Tuning an antibody Fv against a YfiR family protein, one design at a time

Our target was a YfiR family protein from Methylococcales, and the sequence shown may be one domain of it: MRLLSTFDRLKPRLIALILAIGLGLDTSAASTANSEQAITVAFLYNFLKFTEWPEGTITGDLMLCVTNSAVFGEELDAISGRLAQNKTVHIKHIELGENTRECQLLFLPREEKPVRVREWLKNTASTTTLTVSNMGEFLDMGGMIVLIDDNSRLQFEVNLERVKSSGLRLSAQLLKIARDVRGKQ

We started from this antibody Fv, heavy chain and light chain: VH: EVQLVESGGGLVKPGGSLRLSCAASGFTFSSYWMSWVRQTPEKRLEWVATINNDGSEKYFPDSVQGRFTISRDNAKNSLYLQMNSLRAEDTAVYYCARTVQSTFTTLLSSWGQGTTVTVSS VL: DIVMTQTPLSLSVTPGQPASISCKSSQSLLDLLGFYPVNWYLQKPGQSPQLLIYLATFRLSGVPDRFSGSGSGTDFTLKISRVEAEDVGVYYCLQSLQFPLTFGGGTKVEIK

Co-folded model of the target and the binder:
């Protein structure tokens, strides 16, 4: 007897399974977290608007890459196709092991396992990809921007040394409203 | 899944007091800001109060400042509005609303069904 | 306090036709990040208000794409490209740039 999903775990889809019935309700689960995810999407759009990538590294539109950890339901539709810096924003769902060089921004949700987040950061360390997560320890792991919930106020913090070391620049306007900036002059 | 149920409304004379309650379920109550909004008989919406997640920040418009108090009990998943020195213009349907606070905006994302307060002689 | 002036007070719309609702603020609502924190709500008959649009132009997940928000500065608009019977109710704008939060006076939308 196999309890692949045992339900819980669902990992694959929790999770996965019962996809037939759970599928009818996937939108419901996303709706329950809907307003926090909606604001997270607005933050991601802002980071695309206020980040400068090295000259010649953007060959087309802006690619916002998210992992398949199913954090966002339809909330990303709010910014897909919008302009940032006169370039169209495109959403790409990406799996560990795929090439991240096309990604201007990689979002790693807190639902990712820390060991996988470290692997993503290792894979992007020599690239010009802006790394963003809502995992609380993200900056300590070598990430660039962490979305935080401080006293239930959604804010963000920046590791400016990591941003600069990748050849990226963040506008002074964005840095002024960050809750904290590590490596500030 | 988010449910907000207001109670404690009723008829009260001018100068009286009333305490409204809002019972929350379907979400982690202590992780959200909460607000009260009222709707007058003329169908105007007026913001009445906002409280952060642990009760350390509270906000009110001038029209109720000093007369109304907002509080919460996170162990009971409950929000309260204490209304003192009530006036006829406080007559309204009172809604509680789950509030998502961020750097950009205050979102009143989910609303209860309301409880009616009537202030009349 | 920021005053939100909403027009018209009511609309009667033939089904399938567009509708447009205006909300004007007494001061610019531009925030430090270039967003306009204007939210739009619909209160259907007998129901509490429900959020449709946030940050002036962002449509909440699950809201039909016939609803769109636009505007800048002090002038904001909610458009319904093809009004349906389920869109009947009172629409409100809200500014959330600063406390006190302030609503527009409401626009009643009816089918004629």
């Amino acid at each position: 007897m196999r309890l692949l999903s045992t339900f819980d775990r669902l990992k694959p889809r929790l999770i996965a399974l019962i996809l037939a019935i759970g599928l009818g309700l996937d939108t419901s689960a996303a709706s329950t977290a809907n307003s926090e995810q909606a604001i997270t999407v607005a933050f991601l759009y802002n980071f695309l608007k206020f980040t400068e990538w090295p000259e010649g590294t953007i060959t087309g539109d802006l690619m916002l890459c998210v992992t398949n950890s199913a954090v966002f339901g339809e909330e990303l539709d709010a910014i897909s196709g919008r302009l940032a810096q006169n370039k169209t924003v495109h959403i790409k769902h990406i799996e560990l092991g795929e090439n991240t060089r096309e990604c201007q921004l990689l979002f790693l949700p807190r639902e990712e396992k820390p060991v996988r987040v470290r692997e993503w950061l290792k894979n992007t360390a020599s690239t010009t990809t802006l790394t963003v997560s809502n995992m609380g320890e993200f900056l300590d792991m070598g990430g660039m921007i962490v979305l935080i919930d401080d006293n239930s106020r959604l804010q963000f913090e920046v590791n400016l040394e990591r941003v600069k070391s990748s050849g990226l620049r963040l506008s002074a306007q964005l840095l002024k409203i960050a809750r904290d900036v590590r490596g500030k002059q | 899944e988010v449910q907000l149920v207001e109670s404690g409304g009723g008829l009260v004379k001018p100068g009286g007091s009333l305490r409204l309650s809002c019972a929350a379920s379907g979400f982690t109550f202590s992780s959200y800001w909460m607000s009260w909004v009222r709707q007058t008989p003329e169908k105007r919406l007026e913001w009445v109060a906002t409280i952060n997640n642990d009760g350390s920040e509270k906000y009110f418009p001038d029209s109720v400042q000093g007369r109304f108090t907002i509080s919460r009990d996170n162990a009971k998943n409950s929000l309260y509005l204490q209304m003192n020195s009530l006036r006829a213009e406080d007559t309204a349907v009172y809604y509680c609303a789950r509030t998502v606070q961020s750097t950009f905006t205050t979102l009143l994302s989910s609303w209860g069904q309301g409880t009616t307060v009537t202030v009349s002689s | 306090d920021i005053v939100m002036t909403q027009t018209p007070l009511s609309l009667s719309v033939t089904p399938g036709q567009p509708a447009s609702i205006s909300c004007k603020s007494s001061q610019s609502l531009l925030d430090l990040l270039g967003f306009y924190p204007v939210n739009w709500y619909l209160q259907k008959p007998g129901q509490s208000p429900q959020l449709l649009i946030y940050l002036a132009t962002f449509r909440l997940s699950g809201v039909p794409d016939r609803f769109s928000g636009s505007g800048s500065g002090t002038d904001f608009t909610l458009k319904i490209s093809r009004v349906e019977a389920e869109d009947v109710g009172v629409y409100y704008c809200l500014q959330s740039l600063q406390f006190p939060l302030t609503f527009g006076g409401g626009t009643k939308v009816e089918i004629k």

Everything I describe here, the structures as well as the predicted gains and losses in binding, came out of a structure prediction model, and none of it was measured at a bench.

The first design carried two replacements, H:S102D and H:S109D, where H: marks the binder's heavy chain, L: its light chain, and residues are counted straight along each chain as shown. In silico, the double variant's predicted affinity fell far below that of the parent, the best design so far, so the parent stayed. Both positions lie in the third heavy-chain CDR loop. In the parent, H:S102 rested against the target's L154, while H:S109 only grazed the target's S35. With both aspartates in place, the model could no longer settle on a believable way for the two proteins to dock, so there were no new contacts to read. A likely reason is that a negative charge at H:102 sits poorly beside a greasy leucine, but with two changes made together, this design could not say which one did the harm.

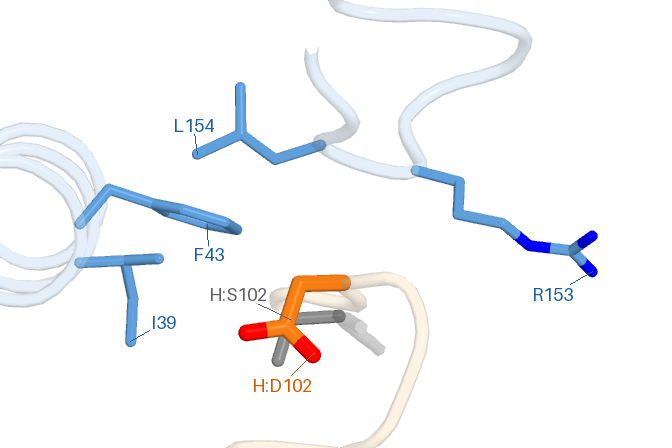
Close-up of H:S102D near the target's I39, F43, R153 and L154, with the old side chain in gray, the new one in orange and the target's residues in blue. Here and below, any dashes link polar atoms that lie close in one sampled model; a bond that most other predictions lack is treated as absent in the text.

The next design made a single replacement in the same loop, H:F104L. Checked in silico, it looked like a binder upgrade, a plain predicted gain, and it became the new parent. The phenylalanine had been packed against the target's A42 and F43. The leucine kept both of those neighbors, although the whole predicted pose moved somewhat. So the benefit doesn't show up as a longer list of contacts. My inference is that this patch wants a hydrophobic side chain but doesn't need a bulky aromatic ring.

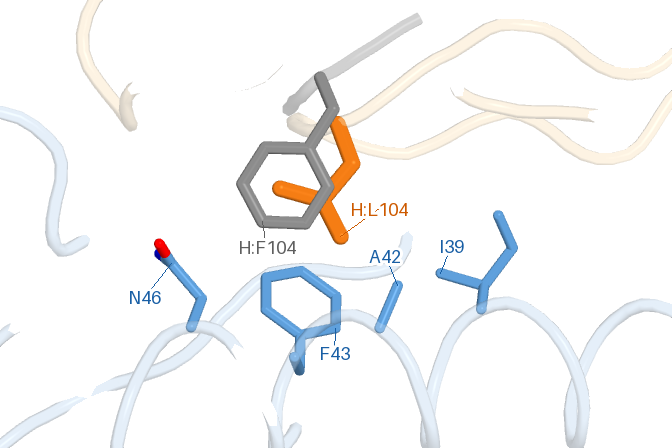
Close-up of H:F104L near the target's I39, A42, F43 and N46.

Then we moved to the light chain, to its first CDR loop, with L:L33V. The variant was predicted to be affinity-preserving, so the parent was kept. L:L33 had been touching the target's N46, L174 and I177. The shorter valine held on to I177 and lost the other two. Valine is smaller but still hydrophobic, and that may be why the predicted cost of the lost contacts was negligible.

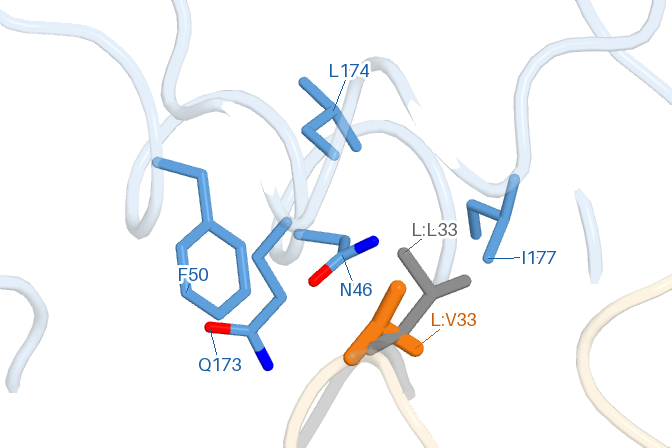
Close-up of L:L33V near the target's N46, F50, Q173, L174 and I177.

Back on the heavy chain, the next design tried H:S109D by itself, now on the parent with leucine at H:104. In silico, this variant's predicted affinity improved over the parent's, and the aspartate was carried forward. The serine had made only glancing contact with the target's S31 and S35. The aspartate hydrogen-bonded to S35 and packed against it. A longer, charged side chain next to a polar serine is a sensible match, and that probably accounts for the predicted gain. It also changes how we read the first design: since H:S109D does well alone, suspicion shifts toward H:S102D, or toward the two acids being together.

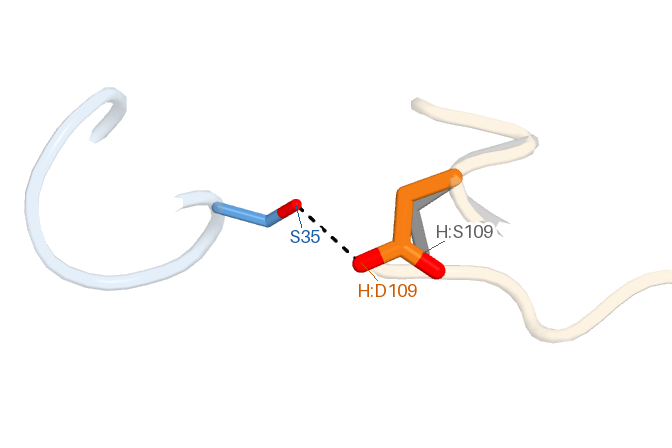
Close-up of H:S109D near the target's S35, with the old binder laid onto the new pose.

The following design changed two nearby positions in the first light-chain CDR loop, L:L32Q and L:G34E. Checked in silico, the pair looked like a binder upgrade, again a plain predicted gain, and both went into the parent. At L:32 the contacts stayed the same: the binder's backbone hydrogen-bonded to the target's Q173, and the side chain packed against I177. At L:34 there was more to see. The glycine, which has no side chain to offer, had just brushed the target's K49, whereas the glutamate lay against F50 and hydrogen-bonded to Q173. The pose shifted too, and H:T103 picked up a hydrogen bond to the backbone of L154 while giving up its packing on Q155. The new polar contact from L:E34 may have helped, but the two replacements were never tested apart.

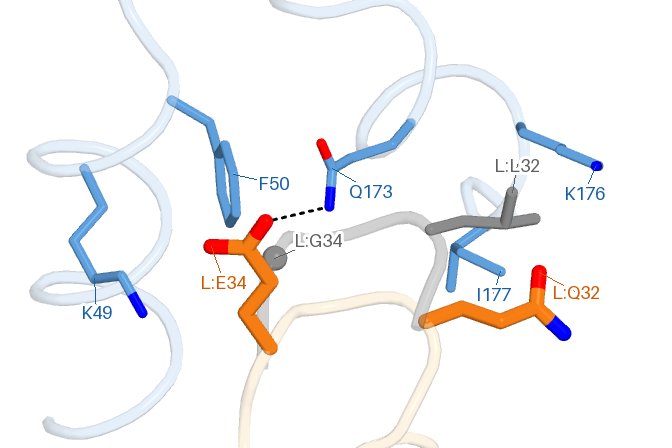
Close-up of L:L32Q and L:G34E near the target's K49, F50, Q173, K176 and I177.

Next came L:F99Y, in the third light-chain CDR loop. This variant was predicted to be affinity-preserving, and the parent stayed as it was. Neither the phenylalanine nor the tyrosine had any lasting contact with the target. The replacement adds one hydroxyl group, and with no target residue in reach, it's no surprise that little changed.

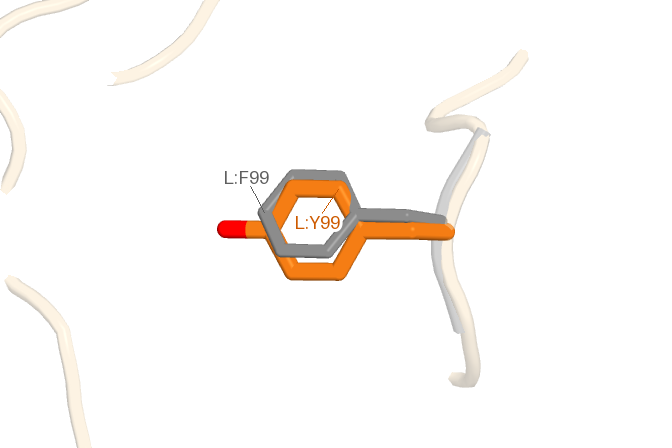
Close-up of L:F99Y, where no target residue is close enough to be drawn.

The next design paired H:D54N, in the second heavy-chain CDR loop, with H:Q101E, in the third. In silico, its predicted affinity was on par with the parent's, so neither was adopted. H:D54 had lightly touched the target's N151, and the asparagine made a hydrogen bond to it. H:E101 did what H:Q101 had done, packing on the target's R153 and pairing backbone to backbone with L154. One extra hydrogen bond, it seems, was not enough to move the prediction.

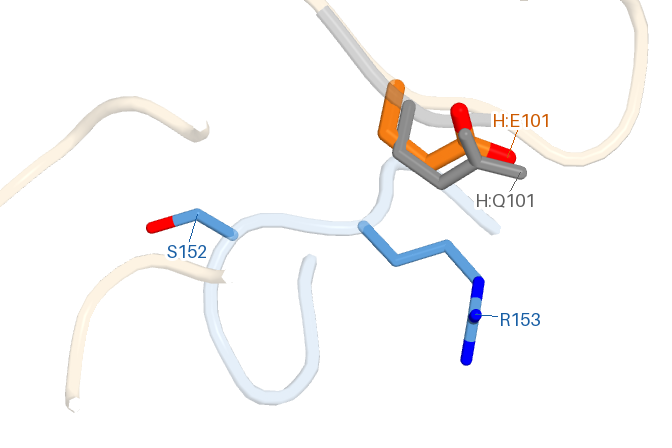
Close-up of H:Q101E near the target's S152 and R153.

H:D54N came back in the next design, this time with H:S102N. Checked in silico, that combination looked like a binder downgrade, and we kept the parent. H:N54 now only skimmed N151, as the aspartate had. H:N102 still packed on the target's I39 and L154, just as the serine did. Elsewhere the pose shifted: L:Y54 gained contact with I39, and L:F35 lost contact with A42. Those contacts don't clearly explain the predicted loss. One possibility is that asparagine is too large and too polar for a spot between two hydrophobic residues.

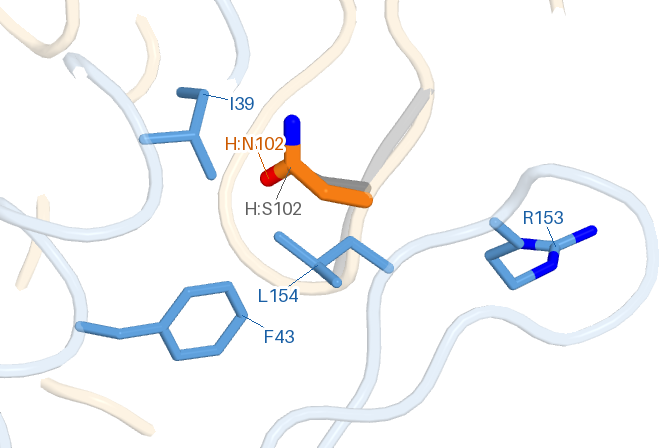
Close-up of H:S102N near the target's I39, F43, R153 and L154.

The next design took H:Q101E alone. The variant was predicted to be affinity-preserving, and the parent did not change. This time the glutamate formed a salt bridge with R153, on top of the packing and the backbone pairing with L154 that were there before. Opposite charges suit each other, of course. But H:E57 already had a salt bridge with that same arginine, so a second acid may add little.

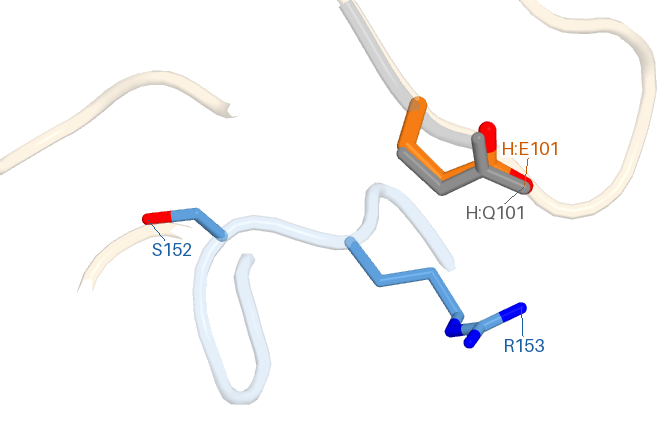
Close-up of H:Q101E as a single replacement, near the target's S152 and R153.

Then H:D54N was tried alone. In silico, its predicted affinity was on par with the parent's, and it was not carried forward. Aspartate or asparagine, the residue made only slight contact with N151, so losing the charge there had little to act on. That helps with the earlier pairing: if H:D54N is neutral by itself, H:S102N is the more likely source of that loss.

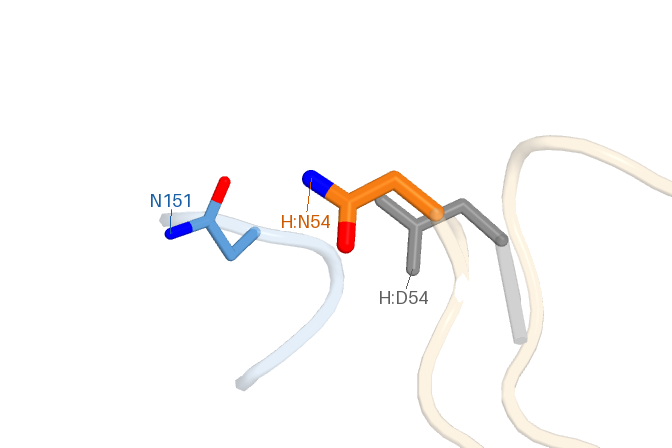
Close-up of H:D54N near the target's N151.

The next design made three replacements: H:D109S, which restored the original serine, along with L:Q32E and L:L60F. Checked in silico, it looked like a binder downgrade, and the parent stood. H:S109 kept the hydrogen bond to S35 but lost the packing. L:E32 matched the contacts of the glutamine. L:F60, in the second light-chain CDR loop, packed on the target's A38, where the leucine had only brushed A33 and A38. Farther off, H:E1 gained contact with S28 and L:S61 lost contact with E74. Giving up the aspartate at H:109 is a reasonable suspect, given its earlier predicted gain, but three changes at once leave that open.

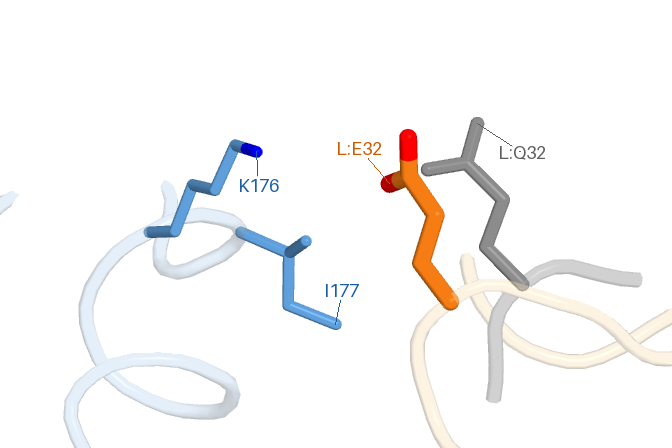
Close-up of L:Q32E near the target's K176 and I177.

After that came H:E57F, in the second heavy-chain CDR loop. The variant was predicted to be affinity-preserving, so the glutamate stayed. That one is puzzling. The glutamate's salt bridge with R153 vanished, the phenylalanine found no lasting contact of its own, and H:W33 stopped packing on R153. You'd expect a cost, and the contacts don't explain why none was predicted.

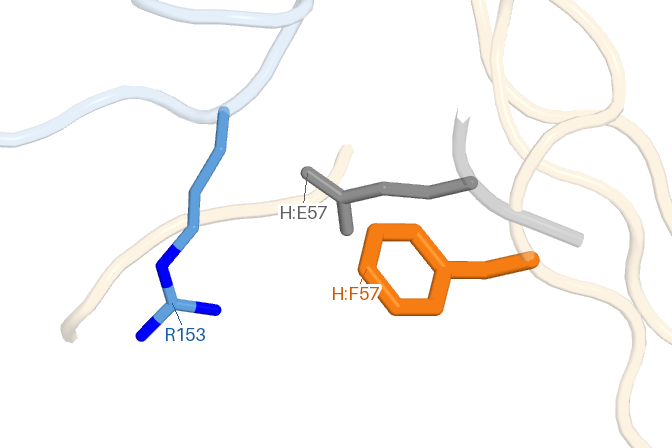
Close-up of H:E57F near the target's R153.

The next design again combined three replacements: H:L104I, L:L60F and L:S96V. In silico, its predicted affinity improved over the parent's, and all three were carried forward. H:I104 kept A42 and F43 and added I39. L:F60 packed on S35 and A38. L:V96, like the serine before it, had no lasting contact with the target. H:L107 gained S35, while L:E34 lost its hydrogen bond to Q173, L:F35 lost Y45 and L:S61 lost E74. More hydrophobic contact around I39 and A38 may have outweighed those losses, but we can't divide the credit among the three.

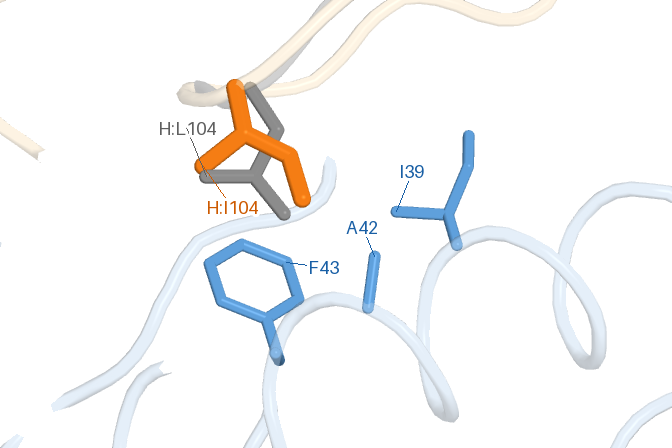
Close-up of H:L104I near the target's I39, A42 and F43.

On this new parent, H:Q101E was tested once more. Checked in silico, it looked like a wash, and the glutamine stayed. The glutamate again formed its salt bridge with R153 and kept the other contacts, and L:E34 recovered its hydrogen bond to Q173. Even so, the prediction hardly moved, in line with R153 already being paired with H:E57.

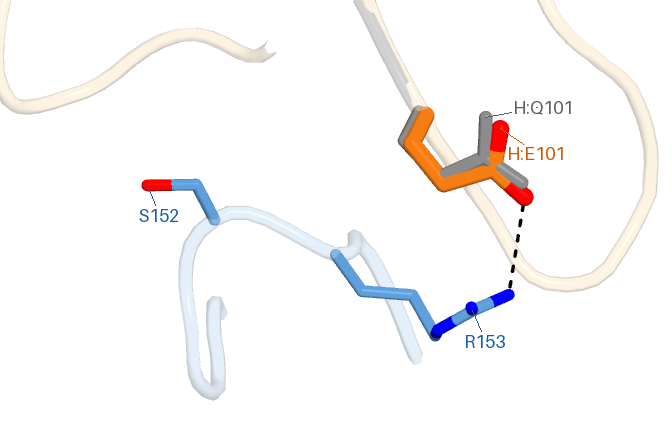
Close-up of H:Q101E on the later parent, near the target's S152 and R153.

That leaves the design with H:I104, L:F60 and L:V96 as the best overall. It also holds H:D109, L:Q32 and L:E34 from earlier rounds, and its predicted binding is far better than that of the starting antibody: VH: EVQLVESGGGLVKPGGSLRLSCAASGFTFSSYWMSWVRQTPEKRLEWVATINNDGSEKYFPDSVQGRFTISRDNAKNSLYLQMNSLRAEDTAVYYCARTVQSTITTLLDSWGQGTTVTVSS VL: DIVMTQTPLSLSVTPGQPASISCKSSQSLLDQLEFYPVNWYLQKPGQSPQLLIYLATFRFSGVPDRFSGSGSGTDFTLKISRVEAEDVGVYYCLQVLQFPLTFGGGTKVEIK

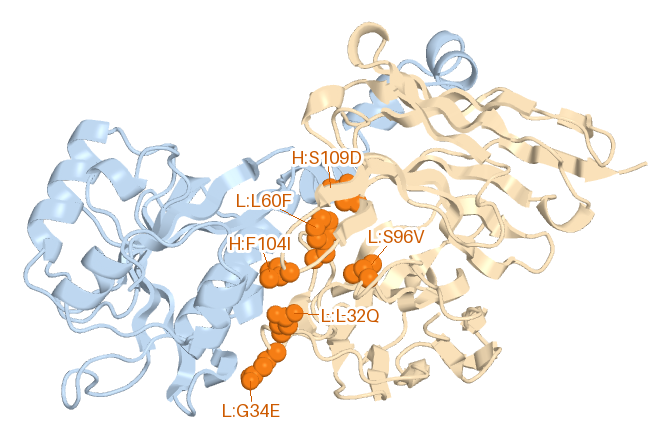
The whole final complex, with the target in pale blue, the binder in pale orange and the side chains that differ from the start shown as orange spheres.

So what does this target want from a binder, as far as the predictions go? They favor a hydrophobic, non-aromatic side chain at H:104, against I39, A42 and F43. Leucine beat phenylalanine on its own, while isoleucine has only been seen in company. They favor an aspartate at H:109, beside S35. At H:102, against I39 and L154, they favor keeping the small serine: aspartate and asparagine each appeared only in losing pairs, though their partners did no harm when tested alone.

On the light chain, L:33 should stay hydrophobic, facing I177, and valine will do. Glutamine at L:32 with glutamate at L:34 is favored as a pair, near Q173, I177 and F50. Phenylalanine at L:60 packs well on A38, but it appeared in one losing trio and one winning trio, so treat it as promising, not proven.

Around R153, an acid at H:57 makes a sensible salt bridge, yet phenylalanine there cost nothing in the predictions, and a further acid at H:101 brought no gain. H:54 accepted aspartate or asparagine equally. The main things to avoid, then, are charge or extra polar bulk at H:102, and assuming that one more contact will bring a better predicted affinity.